The binder covers a patch of limonene-1,2-epoxide hydrolase where loops and helices meet. Aromatic and aliphatic side chains make up much of this surface, alongside exposed loop backbone and several positively charged residues. The binder is a 70-residue miniprotein. Everything said here about binding, structures and outcomes alike, comes from computational prediction rather than measurement.

Target sequence: MSNYRQVEGIIDAWRRKDIDAVLNHVDEDVEYHYLVGVQPLRGKDEMRALLEKFGAGQSEIRWRIVNAVENGDMVMVEGVDDYVDARGRRIQTPYMGVFEFENGKVRRWRDYLDPALVKKDKAGEAQAEWVKALIGRA

Starting binder sequence: SDADDPTPAAVHRRAAQALYNGYIALVLFSDDLGALDRFEAESRRILRLSSPAEIERRVAELYREFGLTR

Computed backbone of the complex, before any changes:
């Protein structure tokens, strides 16, 4: 299975909220930046705790890929994080992620997004037209 | 170094990082914007404290109040 197809598998598992399936793609010593700038999580146990917290409040997950590039052991994905939150609001956030593979498993994973856009959606505020255009591309 | 360094500057840096981590976690998975505003306001107060022990205690209390883990 190609590294890109593993990333597709991760996203498909996340749409099902199947955390075990997500974690089967990552290395035991995974380094996970759930947003670049925070101190990263290390190892499957810390990552599981975070994924359980994210999944608890999300339904109708429609996470989708817009563009992807595979270069050896690295996959870069542009996409849209898309779900319904616990208050019934649709959250749609442009996203970029980098997945670094070692021995067929994700060893380092970095998420990039603008948290101000997430906050606007959660507040029920309209996104700018150029943000809506990015969300609509997939 | 950083994890156990008791100097005021090191404690302040660790607190600032923990508060940023908490802020981002709340933005990404909290449904309560009032909680986010309170977290931000309290973070500012904590970072103005001069006592390293008080800073560390207040960060831990804030984390517990908002259901966060380090």
């Amino acid at each position: 299975m190609s590294n890109y197809r593993q990333v597709e598998g991760i996203i498909d598992a996340w749409r099902r909220k199947d955390i075990d399936a997500v974690l089967n793609h990552v290395d035991e010593d995974v380094e996970y930046h759930y947003l670049v700038g925070v101190q990263p999580l290390r190892g499957k146990d810390e990552m599981r705790a975070l994924l359980e917290k994210f999944g608890a409040g999300q339904s109708e997950i429609r996470w989708r890929i817009v563009n992807a590039v595979e270069n050896g052991d690295m996959v870069m994905v542009e996409g849209v994080d898309d779900y319904v939150d616990a208050r019934g609001r649709r959250i749609q956030t442009p996203y970029m992620g980098v997945f670094e593979f070692e021995n067929g498993k994700v060893r380092r994973w970095r998420d990039y997004l603008d948290p101000a856009l997430v906050k606007k959606d959660k507040a029920g505020e309209a996104q700018a037209e150029w943000v809506k255009a990015l969300i609509g591309r997939a | 170094s950083d994890a156990d360094d008791p100097t005021p500057a090191a404690v302040h840096r660790r607190a600032a990082q923990a508060l940023y981590n908490g802020y981002i976690a709340l933005v990404l998975f909290s449904d309560d914007l009032g909680a986010l505003d309170r977290f931000e306001a309290e973070s500012r107060r904590i970072l103005r404290l001069s006592s390293p022990a008080e800073i560390e205690r207040r960060v831990a209390e804030l984390y517990r109040e908002f259901g966060l883990t380090r």

The binder's first helix supplies most of the starting interface. Its Gln17, Tyr20 and Asn21 lie along the target loop from Tyr34 to Gln39, while its Ile24, Val27, Leu28 and Phe29 meet target side chains including Leu35, Phe54, Pro115 and Val118. The following loop and second helix reach the target's Arg87, Lys119 and Lys122. Each candidate is made from, and compared with, the best design so far, called the reference.

## Candidate 1: positions 20 and 29

Tyr20 to Leu and Phe29 to Leu are made together in the first helix, and computed binding goes down. In the reference, Tyr20 rests on the target's Gly37 and Val38, and Phe29 on its Leu50, Lys53 and Phe54. The candidate cannot be placed reliably on the target. Losing both rings may remove too much packing surface, but their effects cannot be separated here. The starting design remains the reference.

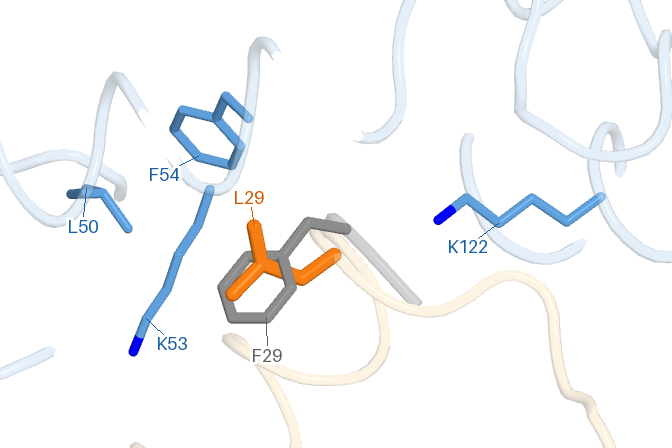
Phe29 to Leu near the target's Leu50, Lys53 and Phe54, with the old side chain gray, the new one orange and target residues blue. These views use one predicted model apiece and draw its polar contacts as dashes; the text follows the consensus of the predictions, so the two can differ.

## Candidate 2: position 29

Phe29 to Ile leaves computed binding about where it was. Isoleucine still touches the target's Lys53 and Phe54 but no longer reaches Leu50, and the binder's Leu28 loses its backbone hydrogen bond to target Lys122. A smaller hydrophobic side chain appears able to do the ring's main job. The mutation is not kept.

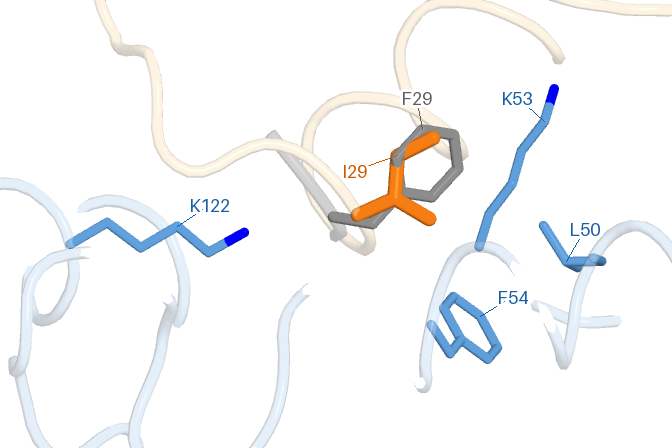
Phe29 to Ile beside the target's Leu50, Lys53, Phe54 and Lys122.

## Candidate 3: positions 29 and 36

With Phe29 to Leu and, in the second helix, Leu36 to Pro, the design is predicted to bind better. Leu29 keeps the target's Lys53 and Phe54 and gives up Leu50. Pro36 only grazes target Lys119, against which Leu36 was packed.

Nearby contacts shift too. The binder's Val27, Leu28 and Leu33 gain packing with the target's Lys119, Val118 and Arg87, respectively. Binder Asn21 and Ile24 lose their contacts with target Tyr34, and binder Ser30 loses its backbone hydrogen bond to target Lys122. The binder may be settling into a better fit, though neither mutation can be credited alone. Both are carried into the new reference. Since Leu29 is tolerated here, the loss of Tyr20 becomes the likelier problem in candidate 1.

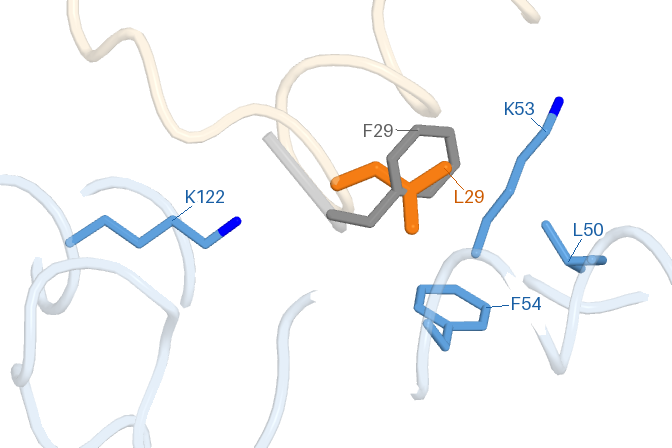
Phe29 to Leu, with the target's Leu50, Lys53, Phe54 and Lys122.

## Candidate 4: position 28

Leu28 to Phe is computed to be favorable. The leucine, in the first helix, sits against the target's Tyr34, Phe54 and Val118. Phenylalanine retains these and the backbone hydrogen bond to target Lys122, and extends to the target's Leu35 and Leu113. Binder Ile24 also regains target Tyr34. The larger, flat ring probably fills this hydrophobic hollow more completely. This candidate becomes the reference.

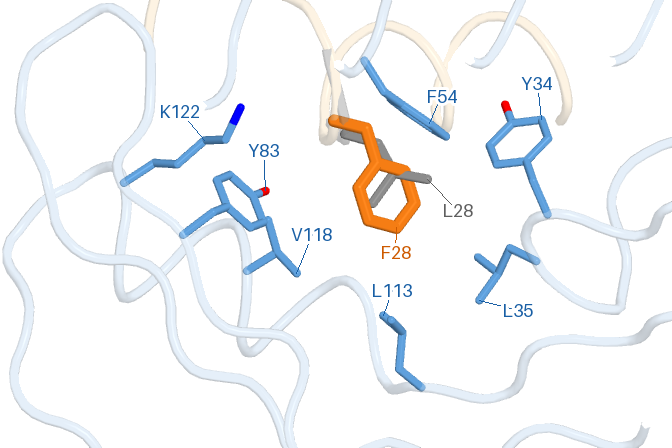
Leu28 to Phe among the target's Tyr34, Leu35, Phe54, Leu113 and Val118.

## Candidate 5: position 17

Gln17 to Leu is inferior by the score. From the first helix, glutamine forms a hydrogen bond to the backbone of target Gly37, whereas leucine makes no lasting contact. Exposed backbone offers polar groups that a hydrocarbon side chain cannot pair with, which likely accounts for the drop. Gln17 stays.

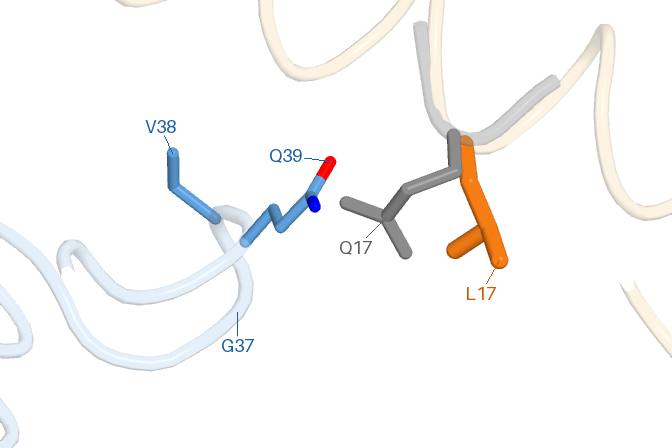
Gln17 to Leu next to the target's Gly37, Val38 and Gln39.

## Candidate 6: position 28

With Phe28 to Tyr, computed binding goes down sharply. The reference ring is surrounded by the target's Tyr34, Leu35, Phe54, Leu113 and Val118, and the tyrosine variant has no dependable bound arrangement. The only addition is a hydroxyl, which may lack room or a hydrogen-bonding partner in these largely nonpolar surroundings. The reference keeps Phe28.

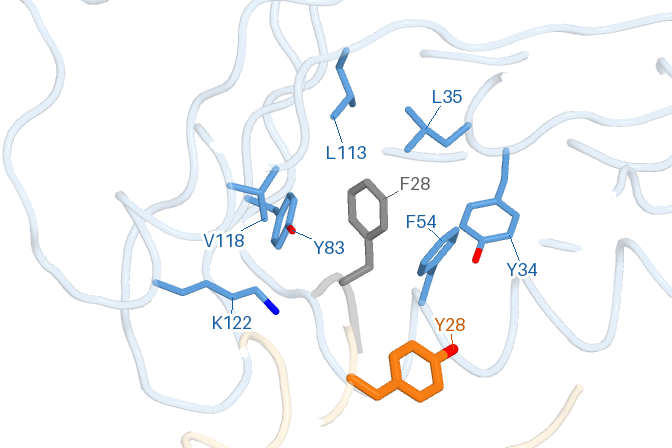
Phe28 to Tyr, laid onto the earlier design's pose, among the target's Tyr34, Leu35, Phe54, Tyr83 and Leu113.

## Candidate 7: position 27

The candidate carrying Val27 to Leu is predicted to bind far worse. Valine, in the first helix, fits against the target's Val118 and Lys119, and its backbone forms a hydrogen bond to target Lys122. No trustworthy complex emerges with leucine. Its extra length may be hard to accommodate with the rest of the binder as it stands, but there are no new contacts to confirm this. The reference is unchanged.

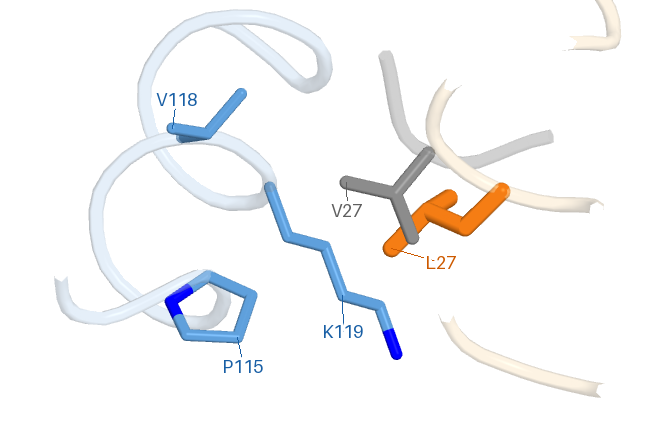
Val27 to Leu by the target's Pro115, Val118 and Lys119.

## Candidate 8: position 37

Asp37 to Glu is computed to be roughly neutral. Either acid forms a salt bridge from the second helix to target Lys119. Lysine is long and flexible, so it can plausibly meet a carboxylate at either distance. Asp37 is retained.

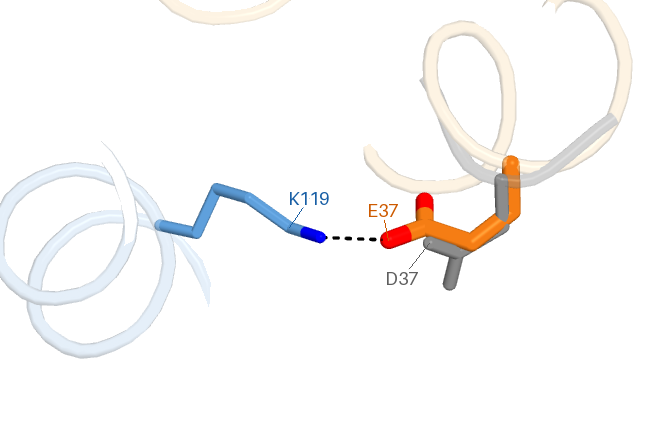
Asp37 to Glu with the target's Lys119.

## Candidate 9: position 29

Leu29 to Asp is computed to be unfavorable. Leucine lies against the target's Lys53 and Phe54, while aspartate stays on Lys53, adds a salt bridge to it and leaves Phe54. Elsewhere, binder Asn21 and Ile24 lose packing with target Val38 and Tyr34, respectively, and binder Val27 loses its backbone hydrogen bond to target Lys122. The charge pair apparently does not make up for the hydrophobic contact that Phe, Ile and Leu all provide here. Leu29 stays.

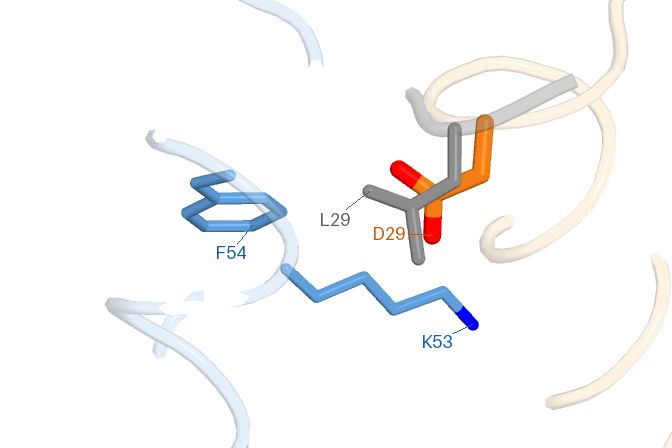
Leu29 to Asp beside the target's Lys53 and Phe54.

## Candidate 10: position 28

Phe28 to Ala is far inferior by the score. The ring that spans the target's Tyr34, Leu35, Phe54, Leu113 and Val118 is cut back to a methyl group, and the binder's placement becomes uncertain. This is consistent with Phe28 acting as an anchor whose removal leaves the hollow empty. The mutation is dropped.

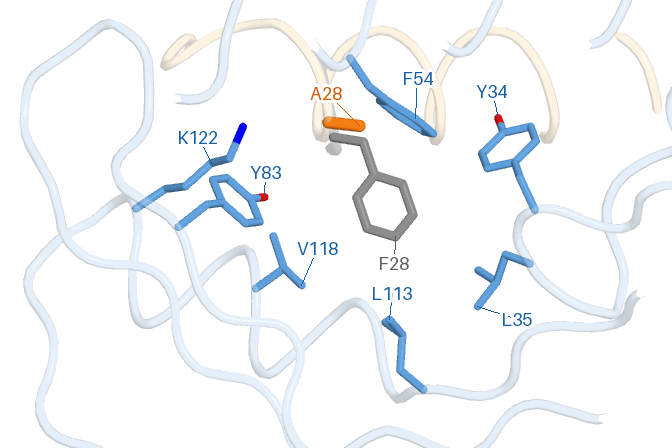
Phe28 to Ala, laid onto the earlier design's pose, with the target's Tyr34, Leu35, Phe54, Leu113 and Val118.

## Candidate 11: positions 27 and 33

Val27 to Leu is paired with Leu33 to Glu, in the loop between the first two helices, and the design is predicted to bind about as well as the reference. Leu27 trades the target's Val118 for Pro115, keeping Lys119 and the backbone hydrogen bond to Lys122. Glu33 replaces leucine's packing against the target's Arg87, Lys122 and Ala123 with a salt bridge to target Arg89. Binder Phe28 loses its contact with target Leu113 and its hydrogen bond to Lys122.

Only Glu33 distinguishes this candidate from candidate 7, so it seems to offset the cost of Leu27, perhaps by letting the binder shift to make room. Its effect alongside Val27 is untested. Neither mutation is carried forward.

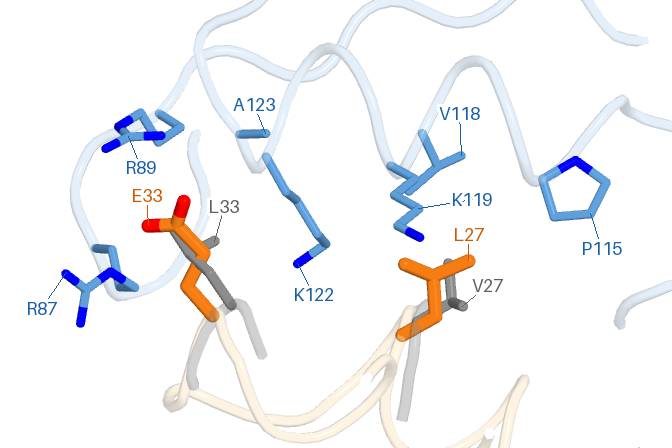
Val27 to Leu and Leu33 to Glu, with the target's Arg87, Arg89, Pro115, Val118, Lys119, Lys122 and Ala123.

## Candidate 12: position 70

After Arg70 to Lys, computed binding is essentially unchanged. This residue is at the binder's C terminus, and neither side chain holds a steady contact with the target. A swap that preserves charge at such a position would be expected to matter little. Arg70 remains.

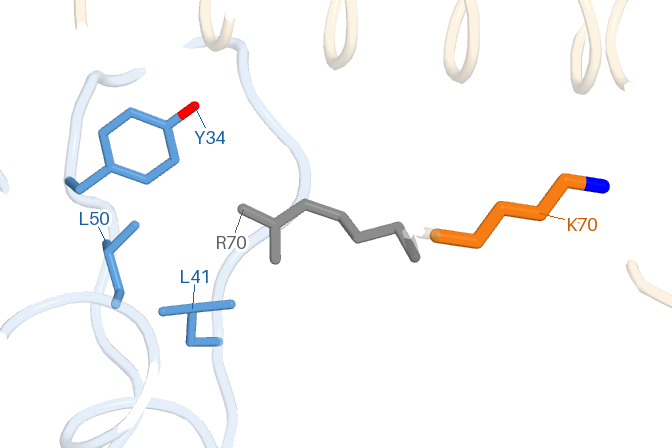
Arg70 to Lys, shown with the target's Tyr34, Leu41 and Leu50.

## Candidate 13: position 27

Val27 to Phe is computed to be strongly unfavorable. The ring touches the target's Pro115 and Lys119, but valine's contact with target Val118 and its backbone hydrogen bond to Lys122 are gone. The binder's neighboring Phe28 loses those same interactions. A new hydrogen bond from binder Thr69 to target Lys53 evidently does not compensate. As with leucine, added bulk here seems to disturb the seating of the anchor next door. Val27 is kept.

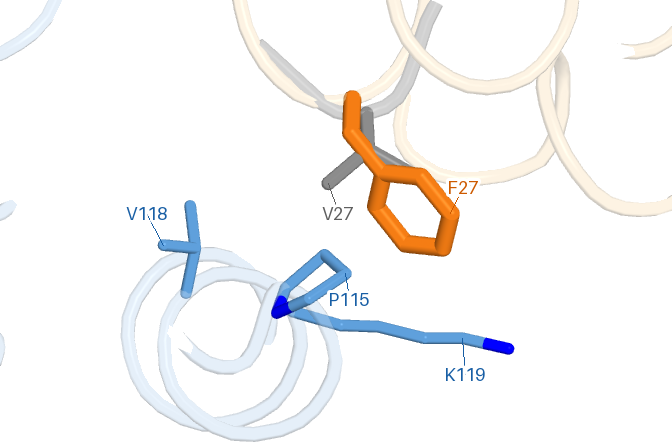
Val27 to Phe by the target's Pro115, Val118 and Lys119.

## Candidate 14: position 21

Asn21 to Phe gives a design predicted to bind much worse. Asparagine, in the first helix, touches target Val38 and forms a hydrogen bond to the backbone of target Gln39. With phenylalanine, the prediction does not settle on a reliable complex. The ring cannot make that hydrogen bond and may also be too large to sit against the loop. The reference stands.

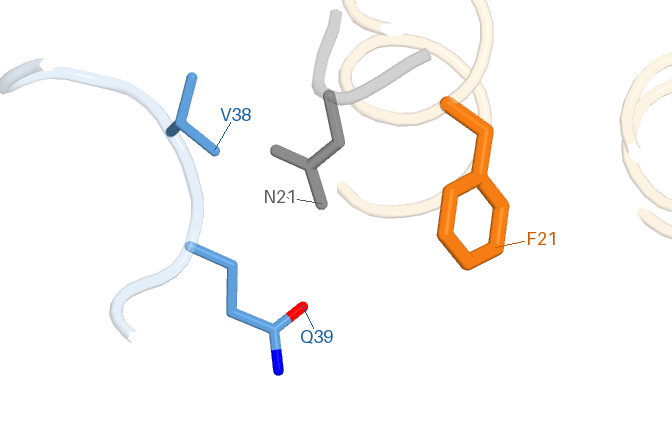
Asn21 to Phe, laid onto the earlier design's pose, next to the target's Val38 and Gln39.

## Candidate 15: position 28

Phe28 to Val sends computed binding steeply down. Valine keeps target Phe54 and the backbone hydrogen bond to Lys122, but falls short of the target's Tyr34, Leu35, Leu113 and Val118. Binder Ile24 also comes away from target Tyr34. Hydrophobic character alone appears insufficient without the length to reach across the hollow. Phe28 stays.

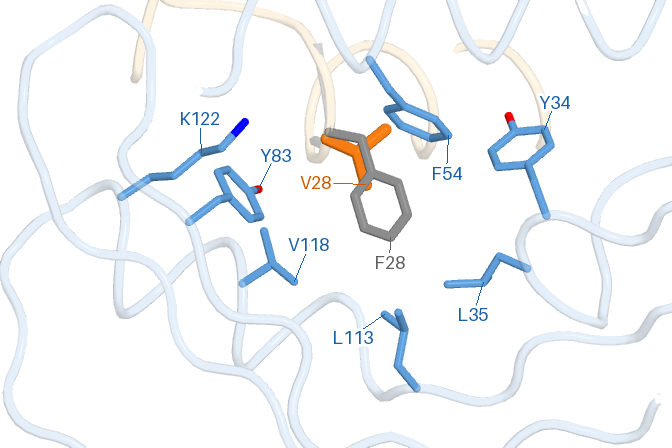
Phe28 to Val among the target's Tyr34, Leu35, Phe54, Leu113 and Val118.

## Candidate 16: position 21

Asn21 to Asp is superior by the score. Both residues touch target Val38 and form a hydrogen bond to the backbone of target Gln39, so the contacts do not explain the gain. One possibility is that the carboxylate, similar in size to the amide, accepts a stronger hydrogen bond from the backbone. The mutation is kept in the new reference.

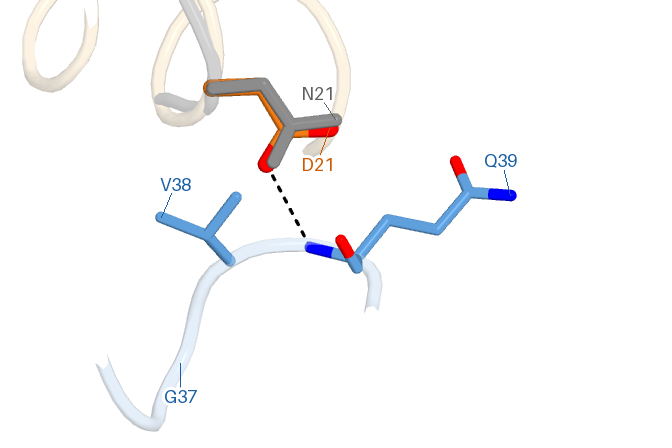
Asn21 to Asp next to the target's Gly37, Val38 and Gln39.

## The resulting design

Candidate 16 is the best design overall and is predicted to bind far better than the start, with a confidently modelled interface. It carries Asn21 to Asp, Leu28 to Phe, Phe29 to Leu and Leu36 to Pro.

Final binder sequence: SDADDPTPAAVHRRAAQALYDGYIALVFLSDDLGAPDRFEAESRRILRLSSPAEIERRVAELYREFGLTR

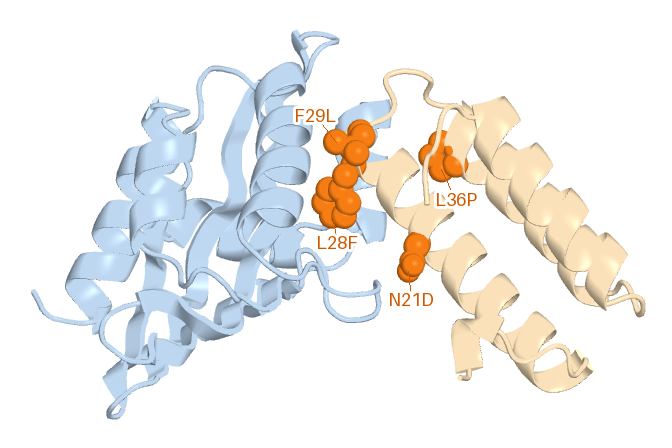
The whole final complex, with the target pale blue, the binder pale orange and the side chains that differ from the start as orange spheres.

## What the predictions favor

The predictions favor a helix that sets phenylalanine at binder position 28 among the target's Tyr34, Phe54, Leu113 and Val118. Around it, they favor a compact valine at 27 and a hydrophobic residue at 29 that covers target Phe54 and need not be aromatic. Binder Tyr20 and Ile24 extend the packing toward target Val38, though neither is varied alone.

Along the target's Gly37 to Gln39 loop, the preference is for polar side chains that bond to backbone: glutamine at binder position 17 and a small acceptor, best aspartate, at 21. Toward the positively charged edge, binder Leu33 lies against the target's Arg87, Lys122 and Ala123, and either acid at binder position 37 pairs with target Lys119.

In the binder, the predictions argue against shrinking residue 28 or adding a hydroxyl to it, enlarging residue 27 without a compensating change, putting hydrophobic side chains at 17 or 21, and trading the packing at 29 for a salt bridge.